# Minibinder design review: a Leuconostoc helix-turn-helix transcriptional regulator

The target is a helix-turn-helix transcriptional regulator from Leuconostoc, or possibly one domain of it.

Target sequence: MKLIHTLNPAFKSKYNLTINQYIRHKKILISKNLLFTTQLTLQDIANLVGFNSQSYFVSTFKLIVGQTPSEFRNNCKK

Starting minibinder: MSRREVKEFLAFALSMSNEELREFRAALAERLARLQKEARKAKGKDRRKKRREIRETAIKMIIIFLILMDRKEREERRRNQ

Co-folded model of the target and the binder:
């Protein structure tokens, strides 16, 4: 979680978000980029960005992005 | 990657232009794909080493993504002022 700590203070104050909401948002943005630019598995991505489980990653990603990670990857690569 | 290695890579990447960062990211993506193929064939210690290299390569790609996103946000703020 080192990367998130580096960016947190300025972004939180500007957008009036809680630190936990900011961290979750950043995890999803990083995940979208990894889904688009790599062939890493969903488990690998969840572990890299710091989700406790793949299932929590998938449900959180769907909630925020509106598609599952697999759907997102398939739609972007076409 | 150790904390020191992350700081060193971050400093290196911050010296690069956006075009240089995109080219470097493309090279890392190619390396990551090769490491994934090699890891599927590897066993034991060799597989663990390849998986560590995959993680390290992915972390560098994440750092580049964050730099490019931060630069894009700063550019948009300047234009809107």

All structures and binding outcomes here are predictions, with no experimental measurements behind them.

## A29E

Versus the starting design, A29E is predicted to bind far worse. Ala29, on binder helix 2, only grazes target Thr37, and with glutamate the binder cannot be placed reliably. A longer, charged side chain probably does not fit here. Ala29 stays.

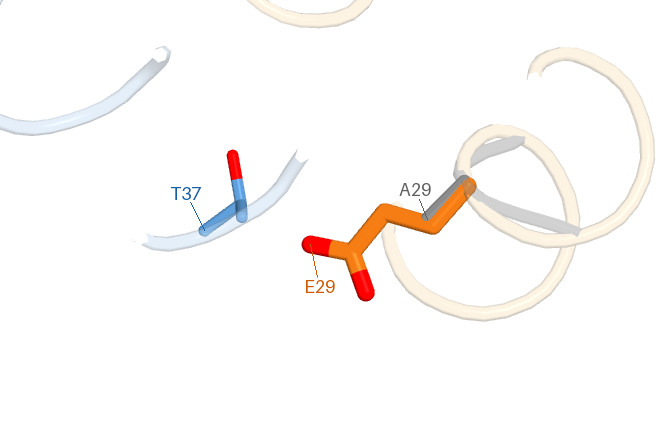
A29E laid onto the earlier pose near target Thr37, with the old side chain gray, the new one orange and target residues blue. Only one of the repeated predictions is pictured each time, with dashes for its possible hydrogen bonds; the text counts only contacts that most of the models share.

## R25Y, A33N and M69S

The computed outcome of R25Y, A33N and M69S is a gain in binding. On helix 2, Arg25 only brushes target Asn33, whereas Tyr25 hydrogen-bonds to target Asn33 and Thr37 and rests against the threonine. The binder's own Asn33 and its Ser69 (helix 3) lightly touch target Gln39 and Lys26 respectively, where their predecessors have no steady contact. Binder Glu73 also gains a salt bridge to target Lys26. The credit cannot be divided, and all three mutations carry forward.

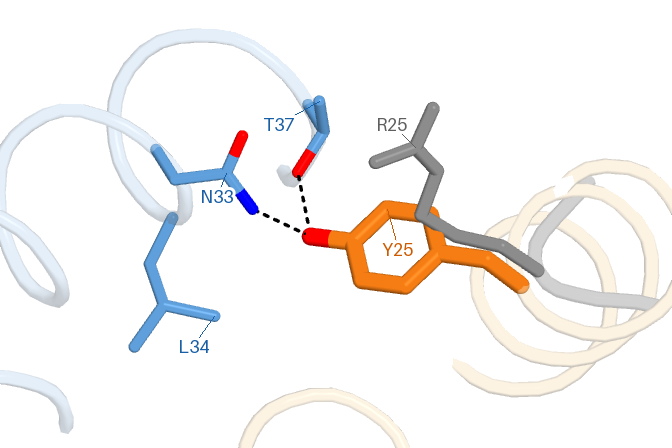
R25Y beside target Asn33, Leu34 and Thr37.

## I62K

As for I62K, the binder ends up with far worse predicted binding. Ile62, on helix 3, sits against target Leu3, Ile30 and Leu34. Lysine leaves no dependable bound model, probably because burying a charge in this nonpolar patch is costly. Ile62 stays.

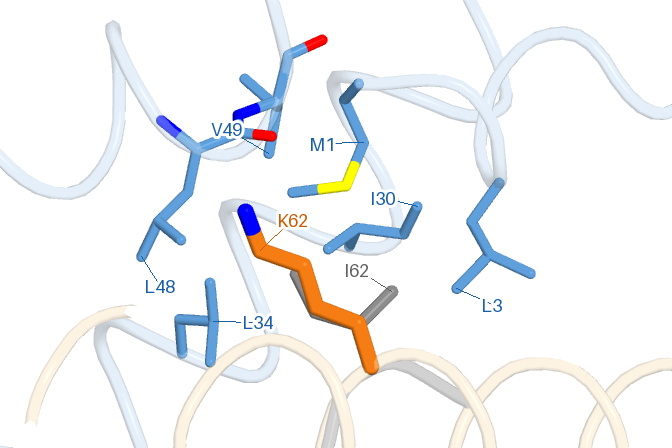
I62K laid onto the earlier pose among target Leu3, Ile30, Leu34 and Leu48.

## Q36L

The Q36L variant's modelled binding is stronger than that of the best design so far. On helix 2, leucine gives up glutamine's hydrogen bond to the target Gln39 backbone but still lies against target Gln39 and Leu40. The binder shifts: its Ile62 leaves target Leu3, while its Asn33 meets target Thr38 and hydrogen-bonds to the backbone of Thr37 and Gln39. Both the nonpolar side chain and the new bonds may contribute. Q36L carries forward.

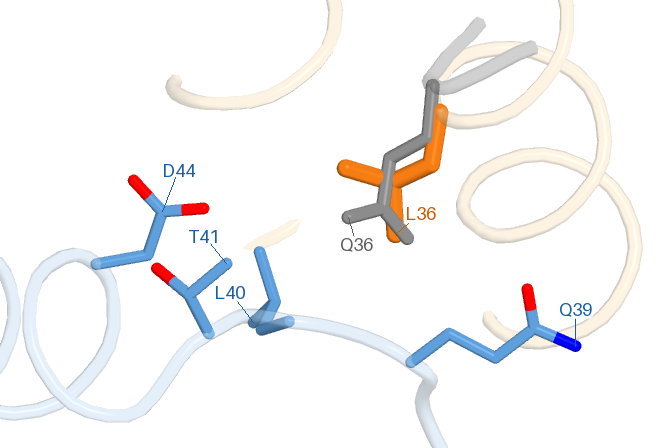
Q36L beside target Gln39, Leu40, Thr41 and Asp44.

## L36V and L66K

In silico, affinity with L36V and L66K is on par with the best design so far. The shorter Val36 only skims target Gln39 and Leu40. On helix 3, Lys66 keeps leucine's contact with target Ile30, plausibly through the hydrocarbon part of its side chain. Neither mutation is adopted.

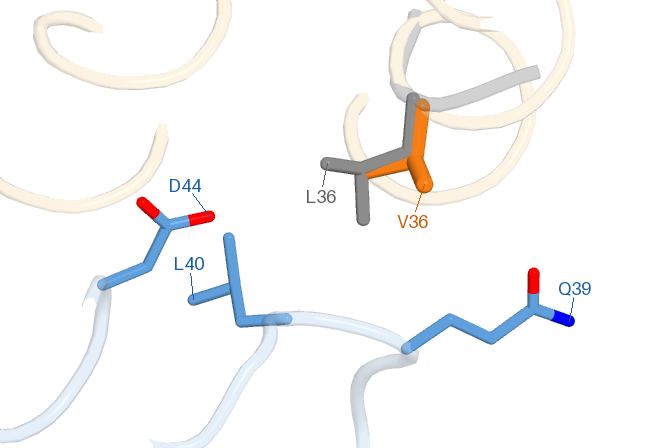
L36V beside target Gln39, Leu40 and Asp44.

## R55V and I63W

As a result of R55V and I63W, both on helix 3, predicted affinity decreases. Position 55 grazes target Leu48 with either side chain, and position 63 has no steady target contact before or after. The contacts do not explain the loss, and both mutations are dropped.

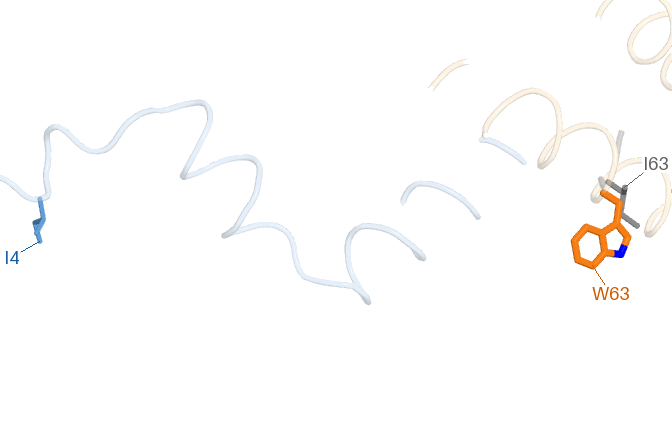
I63W near target Ile4.

## R55H and I62H

Versus the best design so far, the variant with R55H and I62H is predicted to bind far worse. Arg55 is marginal against target Leu48, but Ile62 nestles against target Ile30 and Leu34. The variant has no reliable placement. A polar ring at 62 is the likelier cause, in line with I62K, and neither mutation is kept.

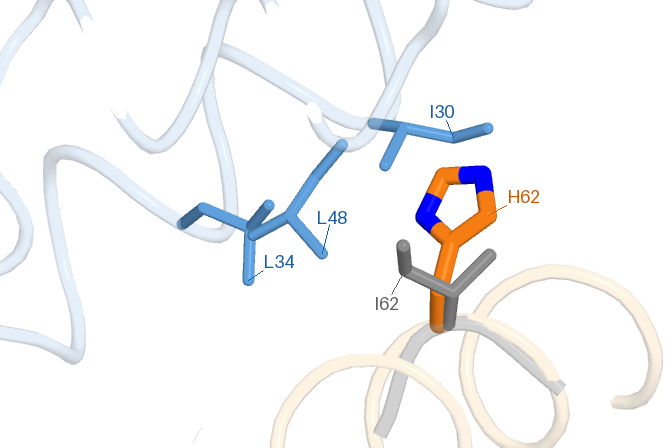
I62H laid onto the earlier pose beside target Ile30, Leu34 and Leu48.

## A58W

The outcome of A58W is a large loss of predicted binding. The methyl group of Ala58, on helix 3, sits against target Leu48, and tryptophan yields no trustworthy complex. The helix probably lies too close to the target to admit a bulky ring. Ala58 stays.

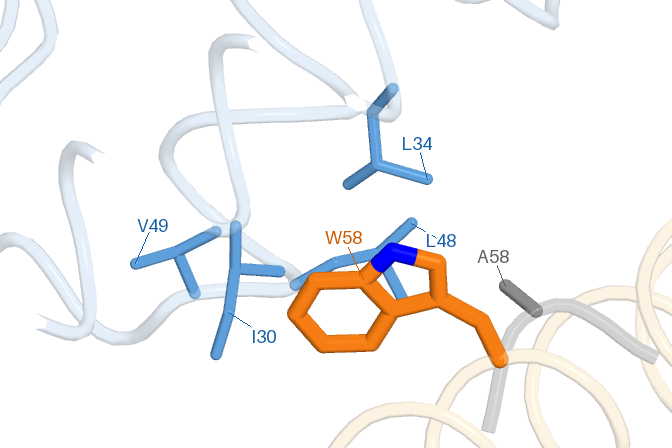
A58W among target Ile30, Leu34, Leu48 and Val49.

## N33V

As for N33V, modelled binding ends up far worse. Binder Asn33 hydrogen-bonds to the backbone of target Thr37 and Gln39 and lies against Thr38 and Gln39. Valine's side chain cannot form such bonds, which may be why the binder's placement becomes uncertain. The asparagine stays.

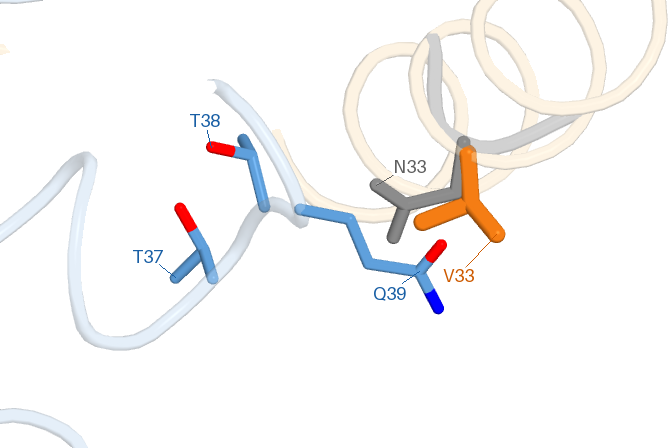
N33V laid onto the earlier pose beside target Thr37, Thr38 and Gln39.

## N33R and L66Y

With N33R and L66Y, predicted binding is far weaker than that of the best design so far. No convincing complex emerges. Arginine may be too long to reproduce binder Asn33's bonds to the target backbone, and tyrosine may crowd the spot where Leu66 meets target Ile30. Either could be responsible, and both are dropped.

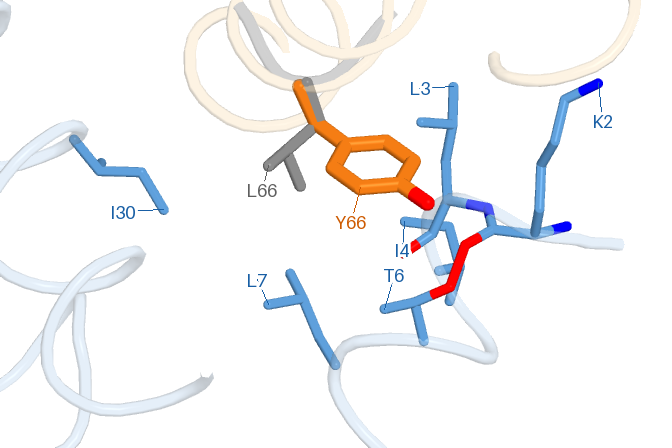
L66Y laid onto the earlier pose near target Leu3, Ile4, Leu7 and Ile30.

## L32M

In silico, the L32M variant's affinity declines relative to the best design so far. On helix 2, methionine contacts target Thr38 and Leu40 just as leucine does, and binder Glu73 even gains a hydrogen bond to target Tyr22. The contacts leave the decline unexplained, though a more flexible side chain may cost more to hold in place. Leu32 stays.

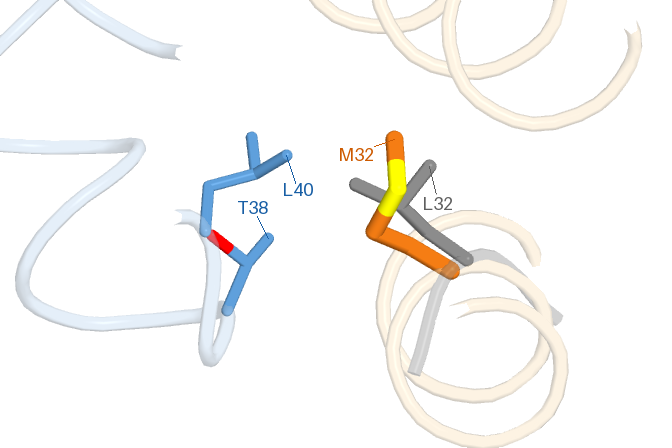
L32M beside target Thr38 and Leu40.

## I62W and R74Q

As a result of I62W and R74Q, computed affinity falls sharply. The binder finds no reliable position. Arg74, on helix 3, has no steady target contact, so suspicion falls on tryptophan being too large for Ile62's place against target Ile30 and Leu34. Neither mutation is kept.

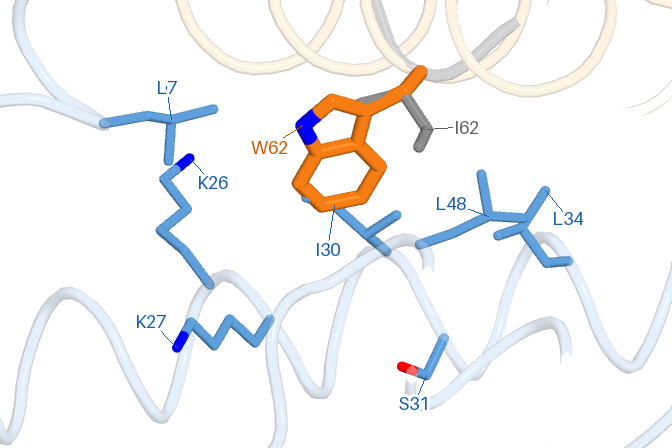
I62W laid onto the earlier pose among target Lys27, Ile30, Leu34 and Leu48.

## R51Y, A58L and D70Q

Versus the best design so far, the combination of R51Y, A58L and D70Q is expected to bind far worse. Its bound arrangement is uncertain. Along helix 3, tyrosine cannot keep Arg51's salt bridge to target Asp44, and leucine adds bulk where Ala58 meets target Leu48, while Asp70 has no steady contact to lose. Crowding at 58 would agree with A58W but is not isolated here. All three are dropped.

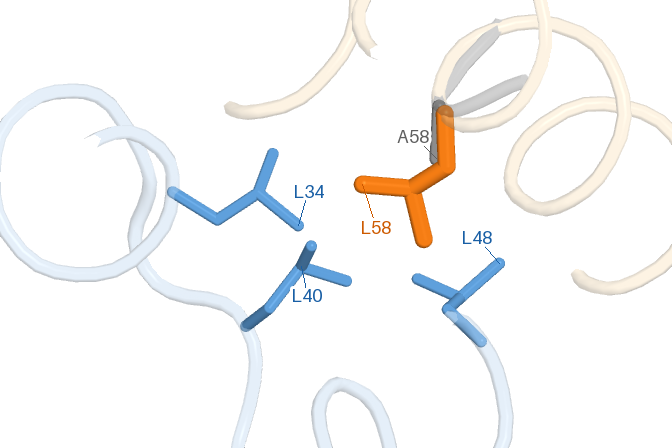
A58L laid onto the earlier pose beside target Leu34, Leu40 and Leu48.

## Y25F and R74E

The predicted outcome of Y25F and R74E is a large loss of binding. Phe25 lies against target Asn33 and Thr37 but lacks the hydroxyl with which Tyr25 hydrogen-bonds to them. Binder position 74 has no steady target contact either way. The missing hydroxyl is the more direct explanation, although the charge reversal could also matter. Neither mutation is kept.

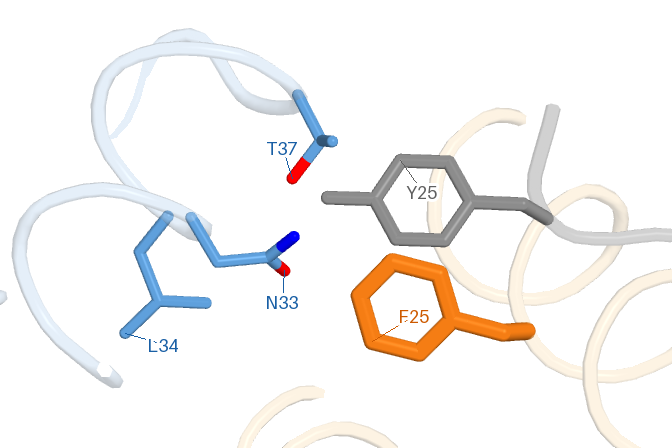
Y25F beside target Asn33, Leu34 and Thr37.

## I67R

As for I67R, the binder is predicted to bind about as well as before. Neither side chain at this helix 3 position steadily engages the target, which probably explains the tolerance. Ile67 stays.

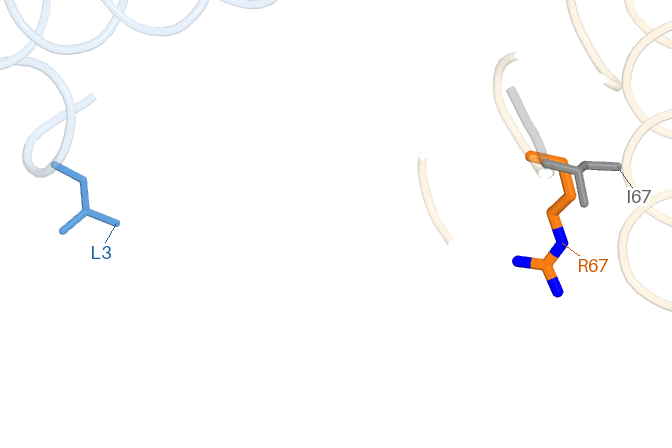
I67R near target Leu3.

## L14A and F65L

With L14A and F65L, modelled binding is stronger than that of the best design so far. Position 14, on helix 1, has no steady target contact in either form. On helix 3, Leu65 keeps phenylalanine's contacts with target Ile30 and Asn33 but not Leu29.

Elsewhere, binder Ile62 reaches target Leu48 and binder Glu73 hydrogen-bonds to target Tyr22, while binder Tyr25 loses its bond to target Asn33 and binder Met61 leaves target Thr38. A smaller residue at 65 may let helix 3 settle differently, but L14A could also contribute. Both carry forward.

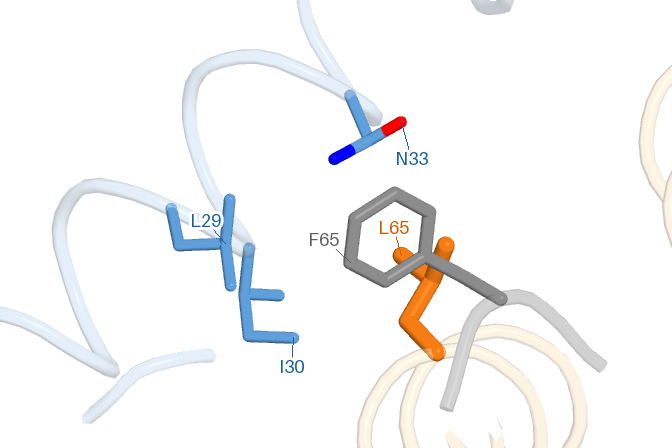
F65L beside target Leu29, Ile30 and Asn33.

## L32F, R51M and I63M

In silico, affinity with L32F, R51M and I63M declines steeply relative to the best design so far. No dependable complex results. Phenylalanine may overfill Leu32's place against target Thr38 and Leu40, and methionine lacks the charge that pairs Arg51 with target Asp44. Binder Ile63 has no steady partner on the target. The effects cannot be separated, and all three mutations are dropped.

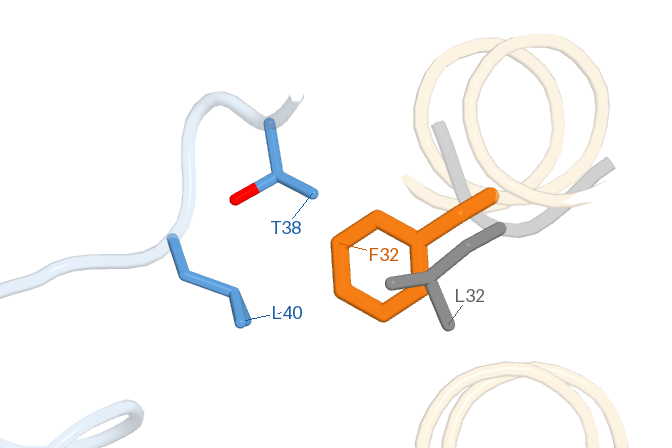
L32F beside target Thr38 and Leu40.

## R51V and E73Y

As a result of R51V and E73Y, predicted affinity decreases. Val51 loses the salt bridge to target Asp44. Tyr73 gives up glutamate's links to target Tyr22 and Lys26, instead hydrogen-bonding to the backbone of target Ala10 and Lys14 and resting against them and Phe11. Binder Met61 regains target Thr38. These gains apparently do not repay the lost salt bridges, and neither mutation is kept.

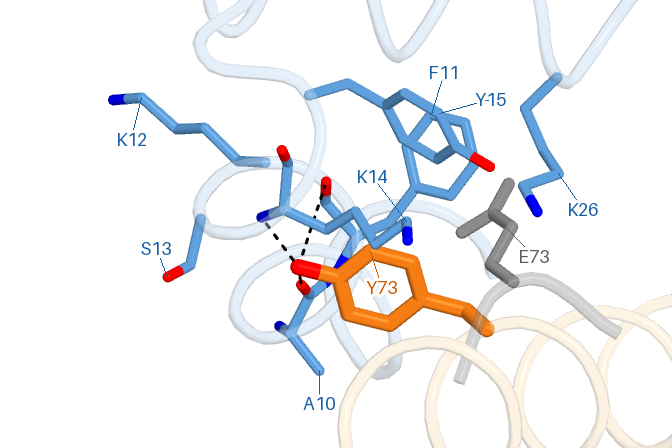
E73Y near target Ala10, Phe11, Lys14 and Lys26.

## N33I, A58Q and R77Q

Versus the best design so far, the variant with N33I, A58Q and R77Q is predicted to bind far worse. It cannot be positioned with confidence. Isoleucine lacks the amide that bonds binder Asn33 to the target backbone, and glutamine enlarges Ala58 beside target Leu48, both echoing earlier losses. Any relief from removing the charge of Arg77, on helix 3 near the likewise positive target Lys14, is hidden. All three are dropped.

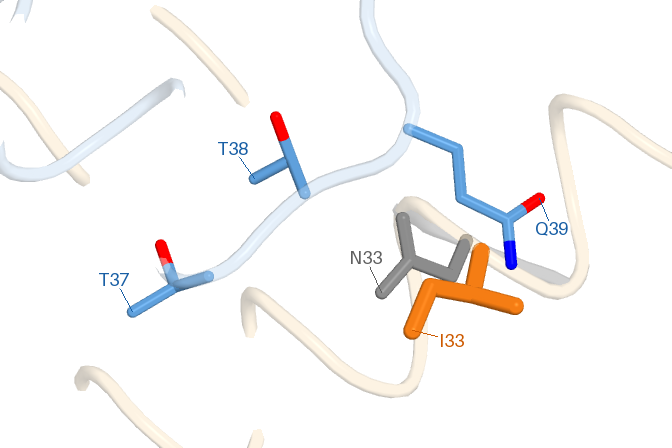
N33I laid onto the earlier pose beside target Thr37, Thr38 and Gln39.

## The final design

The best design overall carries L14A, R25Y, A33N, Q36L, F65L and M69S. It is predicted to bind far better than the start, with a confidently modelled interface.

Final sequence: MSRREVKEFLAFAASMSNEELREFYAALAERLNRLLKEARKAKGKDRRKKRREIRETAIKMIIILLILSDRKEREERRRNQ

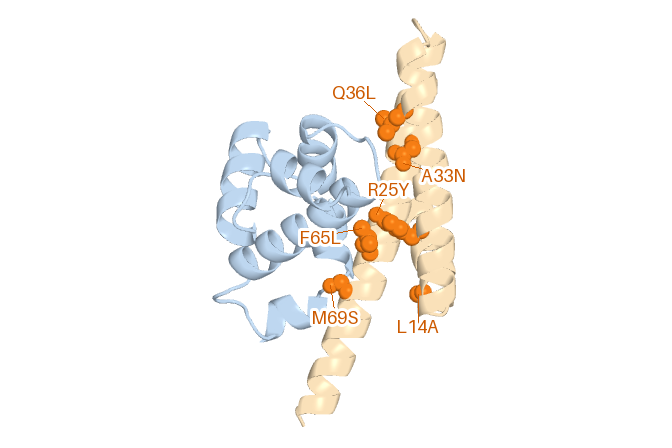
The whole final complex, with the target pale blue, the binder pale orange and side chains that differ from the start as orange spheres.

## What this target wants from a binder

On binder helix 3, the predictions favor moderately sized aliphatic side chains facing target Ile30, Leu34 and Leu48. Binder Ile62 spans this patch, Leu65 and Leu66 meet target Ile30, and a small Ala58 fits against target Leu48. Charged and polar residues flank it: binder Arg51 pairs with target Asp44, binder Glu73 engages target Lys26 and Tyr22, and binder Ser69 hydrogen-bonds to that lysine. No variant tests these flanking residues singly.

On helix 2, the predictions favor a mix of hydrogen bonding and nonpolar contact along target Thr37 to Leu40. Binder Tyr25 offers its hydroxyl to target Thr37, binder Asn33 offers its amide to the backbone of target Thr37 and Gln39, and leucines at 32 and 36 cover target Leu40.

The clearest things to avoid are lysine at binder position 62, tryptophan at 58, glutamate at 29 and valine at 33, with a smaller predicted penalty for methionine at 32. Combined mutations also argue, less directly, against rings at 62, other enlargements at 58, and losing the Tyr25 hydroxyl or the salt bridges. Positions 66 and 67 appear to tolerate a positive charge, though with no predicted gain.